The binder covered a largely helical surface of a STAS domain-containing protein from Saccharibacillus, where methionines, leucines and aromatic residues lay among polar and acidic side chains. All structures and outcomes here were computed, not measured, with each mutation judged by how a model rated the predicted interface.

Target sequence: MTEKYNVEVDRAKKLFIATVGGFFQMSDAEGFALKFMQEGSTIQASEYTLVVDASGLATVKQDLLDMLEQAFQMYMTLGFKKIYMVESKSAITSIQIRKIAEKTHFSGELVKSLDDVK

Starting minibinder, 74 residues: SEEEIVEAAKKLMANGLDHFVPFFLMVLERLDPERVLRRFDLDQVRIILERAEKFNFSEELISAIREEVRRKSQ

Predicted complex (target, then binder):
């Protein structure tokens, strides 16, 4: 099965790209956190833009919503120069994400496509 | 794997990237904290505790980390 997450660094564009998708399970969140830590150790966050690409993310269960809320709070503390979040194509998931963004006072800019990230 | 997660957390702390430790904490809640925390030294567990308290992780998790600090301090 295709993995539902990835983290990669675009050193030319100074982008730290964290991708989540599909029907995310707790085990996927564990793998995502590991990859995020591994790639995070290779860069100075203040020089990079964080892009959280949720375009392929499907409806999220309650326990993962709580974890996502924690993640939103943590994204803002990592020292990234700027934060973007690519909205989910799922209407239900997009609403979930916007509610979490409002609740956490998320500072990242929500965009409709990765192509909109500067 | 648990081994990779532990090594990633240690590398972050060794490089002064403690602000990424909350990602380890998110995973630690789903693992066996008592067993996993034994893999760290006292200085590392103190960093883990500081970040757990700062980000308001569960009292159950924070208690487990505090117990490990106490155990290692004896």
């Amino acid at each position: 099965m295709t993995e539902k997450y990835n983290v990669e660094v675009d050193r030319a564009k100074k982008l730290f790209i964290a991708t989540v998708g599909g029907f995310f399970q707790m085990s996927d969140a564990e793998g995502f956190a590991l990859k995020f830590m591994q790639e995070g150790s290779t860069i100075q966050a203040s020089e990079y833009t964080l892009v959280v690409d949720a375009s392929g993310l499907a409806t999220v269960k309650q326990d993962l919503l709580d974890m996502l809320e924690q993640a939103f709070q943590m994204y803002m503390t990592l020292g990234f120069k700027k934060i973007y979040m690519v909205e989910s194509k799922s209407a239900i998931t997009s609403i979930q994400i916007r509610k979490i963004a409002e609740k956490t006072h998320f500072s990242g800019e929500l965009v409709k496509s990765l192509d909109d990230v500067k | 794997s648990e081994e990779e997660i532990v090594e990633a957390a240690k590398k972050l702390m060794a490089n002064g990237l403690d602000h990424f430790v909350p990602f380890f904490l998110m995973v630690l809640e789903r693992l066996d904290p008592e067993r996993v925390l034994r893999r760290f030294d006292l200085d590392q567990v103190r960093i883990i505790l500081e970040r757990a308290e700062k980000f308001n992780f569960s009292e159950e998790l924070i208690s487990a980390i505090r117990e490990e600090v106490r155990r290692k301090s004896q």

At the start, the binder's first helix ran along target L34, M37 and S41. Its second helix set F23 among target A33, F36, M37, M74, Y75 and L78, while its fourth helix and the adjoining loop reached target Q70, M74 and T77. Each trial mutated the working design, meaning the best binder up to that point, and was compared with it.

## Trial 1: F20S+F55Y

Binder F20, in helix 2, touched target F36, G40, L78 and F80, while F55, in helix 4, touched target M74 and T77. The pair was predicted to weaken binding and was dropped. S20 only grazed target L78, and Y55 kept just target T77. Lost hydrophobic contact at position 20 was a likely cause, though the tyrosine may have contributed.

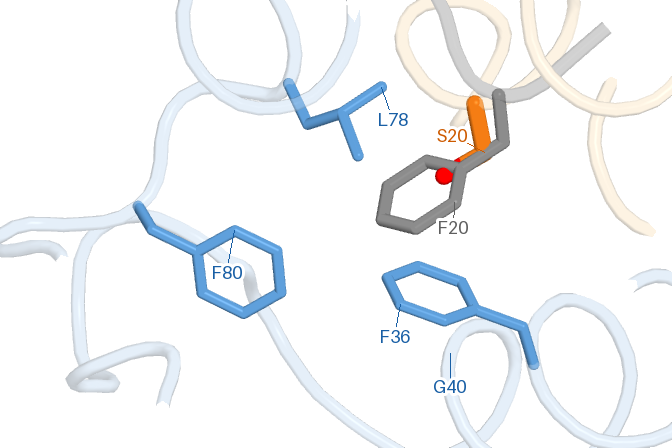
F20S beside target F36, G40, L78 and F80, with the old side chain gray, the new one orange and target residues blue. Only one of the repeated predictions is pictured each time, with dashes for its possible hydrogen bonds; some don't hold up in repeat predictions, and the text doesn't count them.

## Trial 2: H19I+F20Q

Next to F20 and its nonpolar patch, binder H19 lay against target L78 and hydrogen-bonded to its backbone. This variant was predicted to bind worse, so the starting design stayed. I19 still touched L78 but could not make the hydrogen bond, and Q20 lost target F36 and F80. A polar residue again seemed ill suited to position 20.

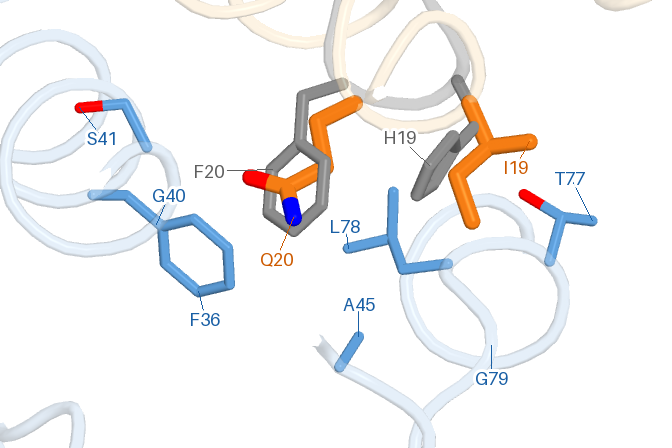
H19I+F20Q near target F36, G40 and L78.

## Trial 3: P22M+R30K

In binder helix 2, P22 met target M74 and R30 met target M26. Predicted binding weakened, and neither mutation was kept. Both replacements retained those partners, so their own contacts did not explain the result. Elsewhere, contacts shifted in both directions, with binder F20 trading target L78 for A45.

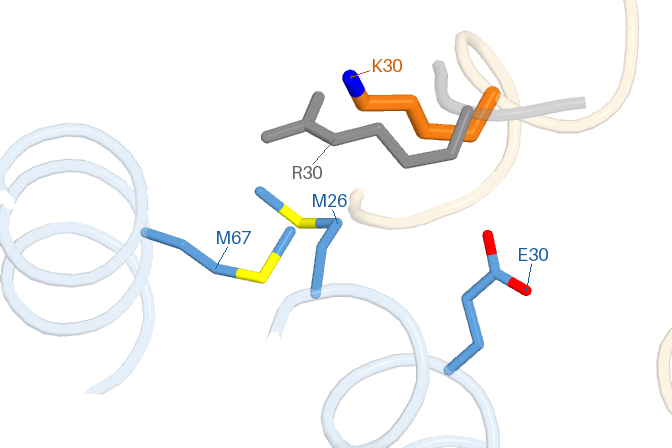
R30K with target M26, E30 and M67.

## Trial 4: I5L+F55M

Binder I5, in helix 1, rested on target L34, and F55 on target M74 and T77. The variant was predicted to bind better and became the working design. Those contacts persisted, while binder M26 gained target A71, and binder R30 reached target M67 and hydrogen-bonded to Q70. The reshaped hydrophobic side chains may have let helix 2 settle more closely, but neither could be credited alone.

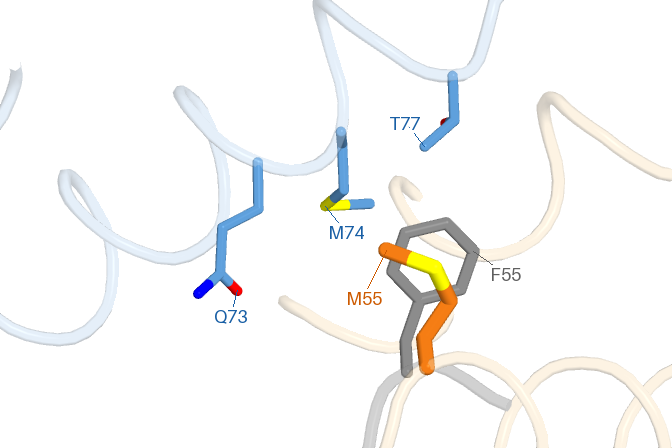
F55M beside target Q73, M74 and T77.

## Trial 5: L5V+L12F

Along binder helix 1, L5 contacted target L34, and L12 contacted target M37 and S41. The mutant was predicted to bind far worse and was discarded. It could not be placed reliably on the target, leaving no contacts to interpret. A bulky ring at position 12 may have crowded the interface, and valine also favors helices less than leucine does.

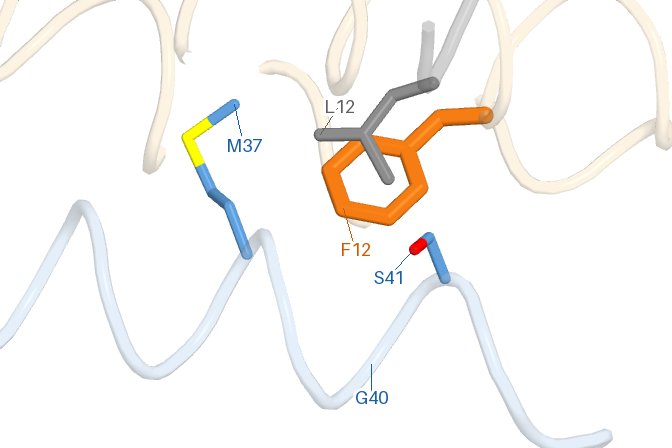
L12F with target M37, G40 and S41.

## Trial 6: F20L+L31K

Binder F20 now lay against target F36, G40 and L78, while loop residue L31 only brushed target E30. Together the mutations were predicted to strengthen binding, and both were carried forward. L20 touched target G40 and S41, and K31 formed a salt bridge with target E30. The charge pairing plausibly helped, while leucine preserved the nonpolar character that serine and glutamine had lacked.

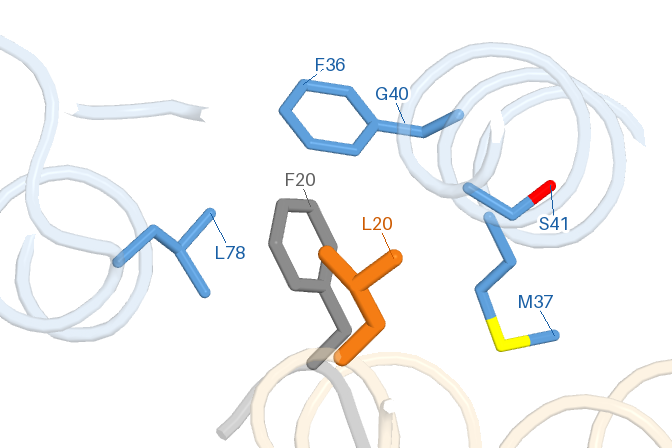
F20L among target F36, M37, G40, S41 and L78.

## Trial 7: H19S+K31R

By this stage binder H19 made only glancing contact with target L78, and K31 paired with target E30. Binding was predicted to weaken, so the working design stood. R31 kept the salt bridge, S19 skimmed target T77 and L78, and binder F57 lost target M74. Serine's weak helical preference could have unsettled helix 2.

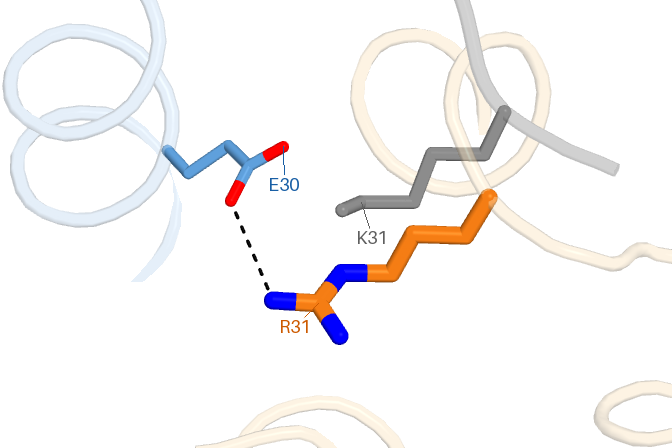
K31R beside target E30.

## Trial 8: L17K+K31R

Both positions lay in binder loops, L17 against target S41 and K31 bridged to target E30. The variant was predicted to bind about as well and was not adopted. K17 kept S41 and added a hydrogen bond to the backbone of target I43, while R31 preserved the bridge. Binder F57 lost target Q70, perhaps offsetting the new bond.

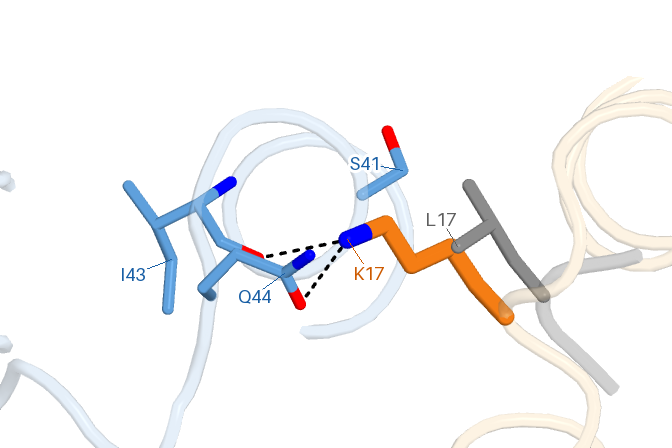
L17K with target S41, I43 and Q44.

## Trial 9: S1R+E29M

Binder S1, at the chain's tip, had no lasting target contact, whereas E29, in helix 2, hydrogen-bonded to target Q70. These mutations were predicted to weaken binding and were set aside. R1 reached target E30 and G31, M29 lost hold of the target, and binder K31 lost its salt bridge. The arginine may have competed with K31 for the same carboxylate.

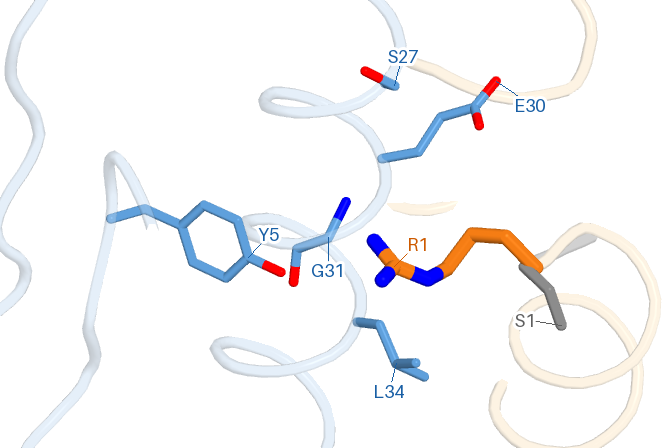
S1R near target Y5, S27, E30, G31 and L34.

## Trial 10: A14S+H19S

Binder A14, in helix 1, had no regular partner on the target, and H19 lightly touched target L78. Predicted binding was far weaker, and the pair was rejected. S14 remained unengaged, S19 grazed target M74, T77 and L78, and binder L5 lost target L34. These modest shifts hardly explained so large a drop, though a serine in each helix might have destabilized the binder.

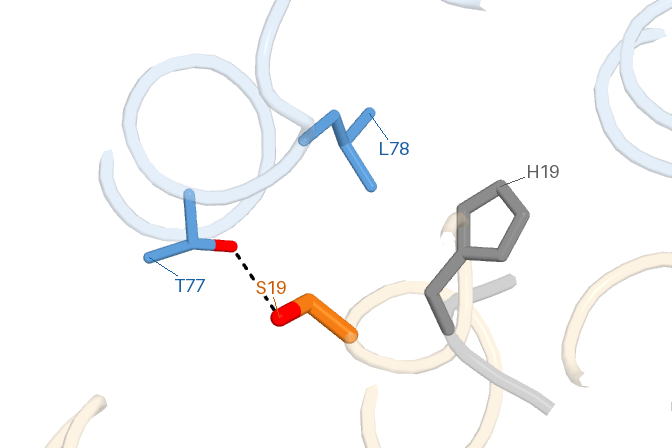
H19S beside target T77 and L78.

## Trial 11: L17K+H19E

Binder L17 sat against target S41, with H19 at the fringe of target L78. This combination was predicted to bind better and became the working design. K17 retained S41 and hydrogen-bonded to target Q44 and the I43 backbone, while binder E19 and L20 both settled against target L78. Since L17K had brought no net gain alongside K31R, the benefit may have depended on H19E or on the pairing.

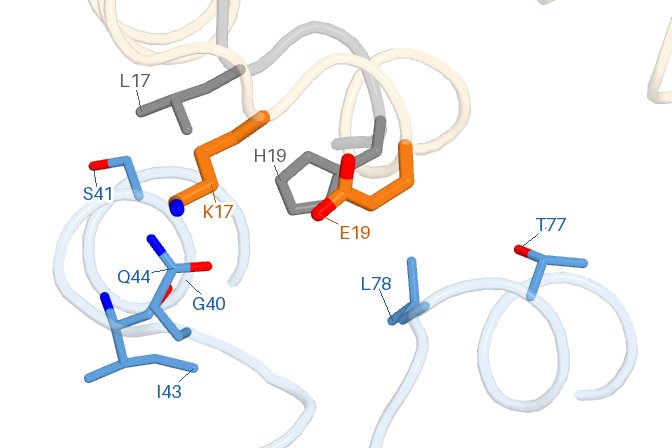
L17K+H19E with target S41, I43, Q44 and L78.

## Trial 12: L12V+N15L+E29Q

In binder helix 1, L12 touched target M37 and N15 just reached target S41, while E29 in helix 2 hydrogen-bonded to target Q70. The three mutations were predicted to strengthen binding, and all were kept. V12 and Q29 preserved the earlier contacts, and L15 lay more fully against S41. That closer fit was a plausible source of the gain, though it was not tested alone.

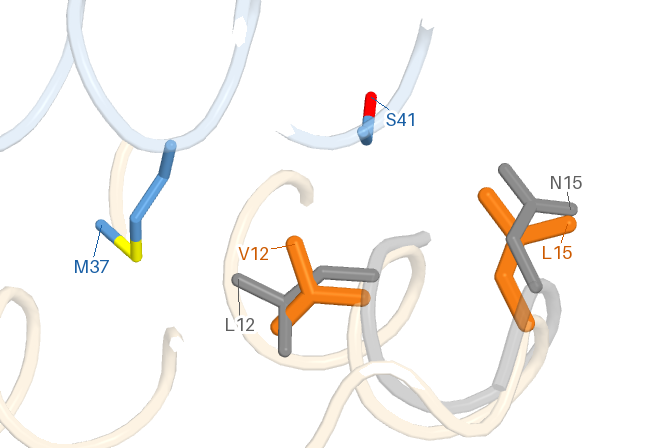
L12V+N15L beside target M37 and S41.

## Trial 13: P22W+F57S

Binder P22 rested on target M74, and loop residue F57 brushed target Q70. The resulting design was predicted to bind far worse and was discarded. W22 spread over target Q70, A71 and M74, while S57 found no stable partner. Meanwhile binder F23 lost target Y75, binder M26 lost target M74, and binder Q29 lost its hydrogen bond. Tryptophan probably gained its contacts by displacing its neighbors.

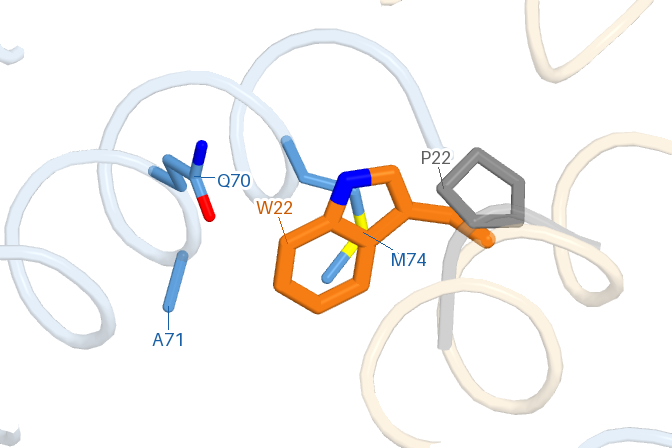
P22W against target Q70, A71 and M74.

## Trial 14: Q29K+K31L

Binder Q29 hydrogen-bonded to target Q70, and K31 made the salt bridge with target E30. Predicted binding was essentially unchanged, and the working design was retained. Both interactions disappeared, although binder M55 gained a backbone hydrogen bond with target Q70. Either that compensated, or these polar contacts were worth little, as often happens where water competes for them.

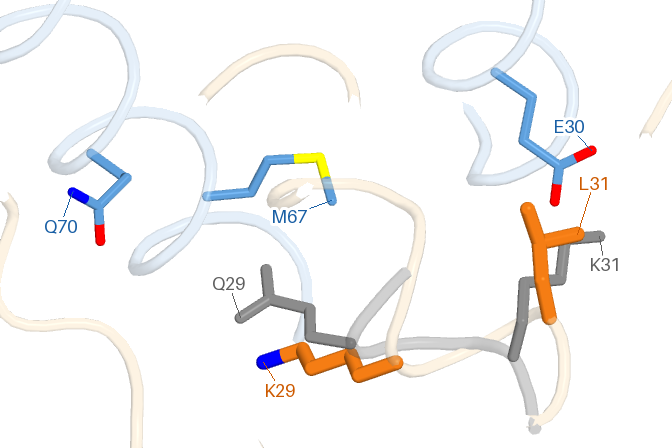
Q29K+K31L with target E30, M67 and Q70.

## Trial 15: E19D+Q29A

Binder E19 leaned on target L78, while Q29 bonded to target Q70. The variant was predicted to bind about equally well and was not carried forward. The shorter D19 only skimmed target T77 and L78, and A29 had no persistent contact. This again suggested that the hydrogen bond from position 29 was dispensable.

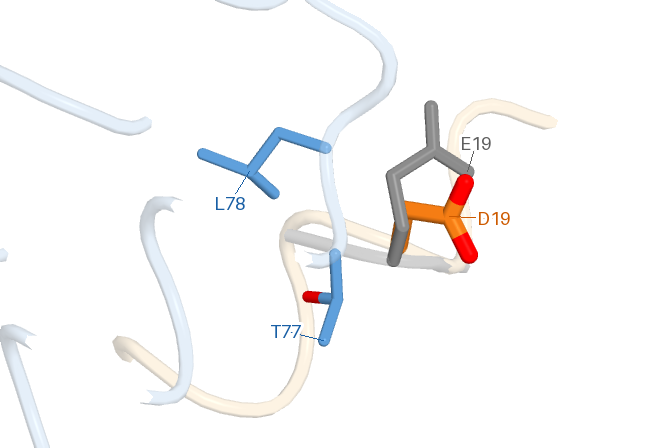
E19D beside target T77 and L78.

## Trial 16: K17W+F24T

Binder K17 touched target S41 and hydrogen-bonded to I43 and Q44, while F24, in helix 2, covered target M37. The mutations were predicted to weaken binding greatly and were dropped. W17 lay on target G40, A45 and L78 without those bonds, T24 scarcely reached M37, and binder F23 lost target Y75 and L78. Lost polar anchoring and a disturbed hydrophobic center could both have contributed.

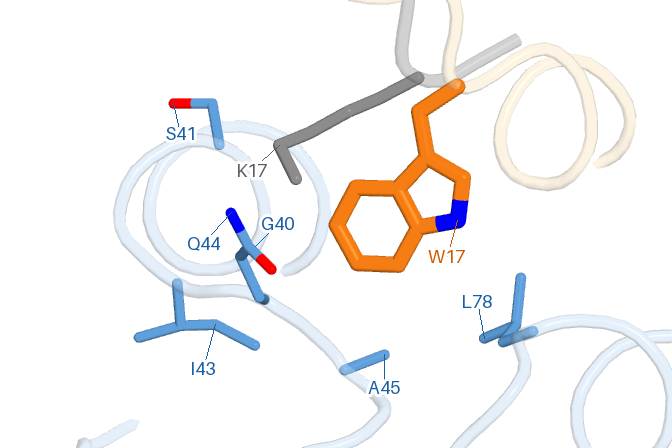
K17W among target G40, S41, I43, Q44, A45 and L78.

## The final design

The best design came from trial 12 and was predicted to bind far better than the start, with a confidently modelled interface. It carried I5L+L12V+N15L+L17K+H19E+F20L+E29Q+L31K+F55M.

Final sequence: SEEELVEAAKKVMALGKDELVPFFLMVLQRKDPERVLRRFDLDQVRIILERAEKMNFSEELISAIREEVRRKSQ

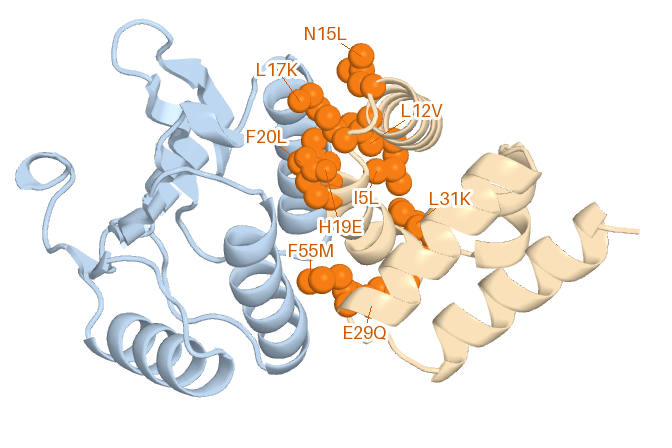
The final complex, with the target pale blue, the binder pale orange and side chains that differ from the start as orange spheres.

## What this target wanted from a binder

The predictions favored a hydrophobic center on binder helix 2. F23, never mutated, reached from target A33, F36 and M37 across to M74, Y75 and L78, flanked by binder L20, P22, F24 and M26. Around it, the favored designs used nonaromatic, hydrophobic side chains: leucine or valine at binder position 12 against target M37, leucine at 15 against target S41, and methionine at 55 against target M74 and T77.

At the rim, the predictions favored lysine at binder position 17, bonding to target I43 and Q44, together with an acidic residue at binder position 19. Lysine at 31 complemented target E30 but appeared replaceable, as did the hydrogen bond from binder position 29.

The choices to avoid were those found in designs predicted to bind worse: large aromatics at binder positions 12, 17 or 22, polar residues at 20 or 24, serine at 19, and arginine at 1. Because every trial combined mutations, each of these single-position preferences remained an inference.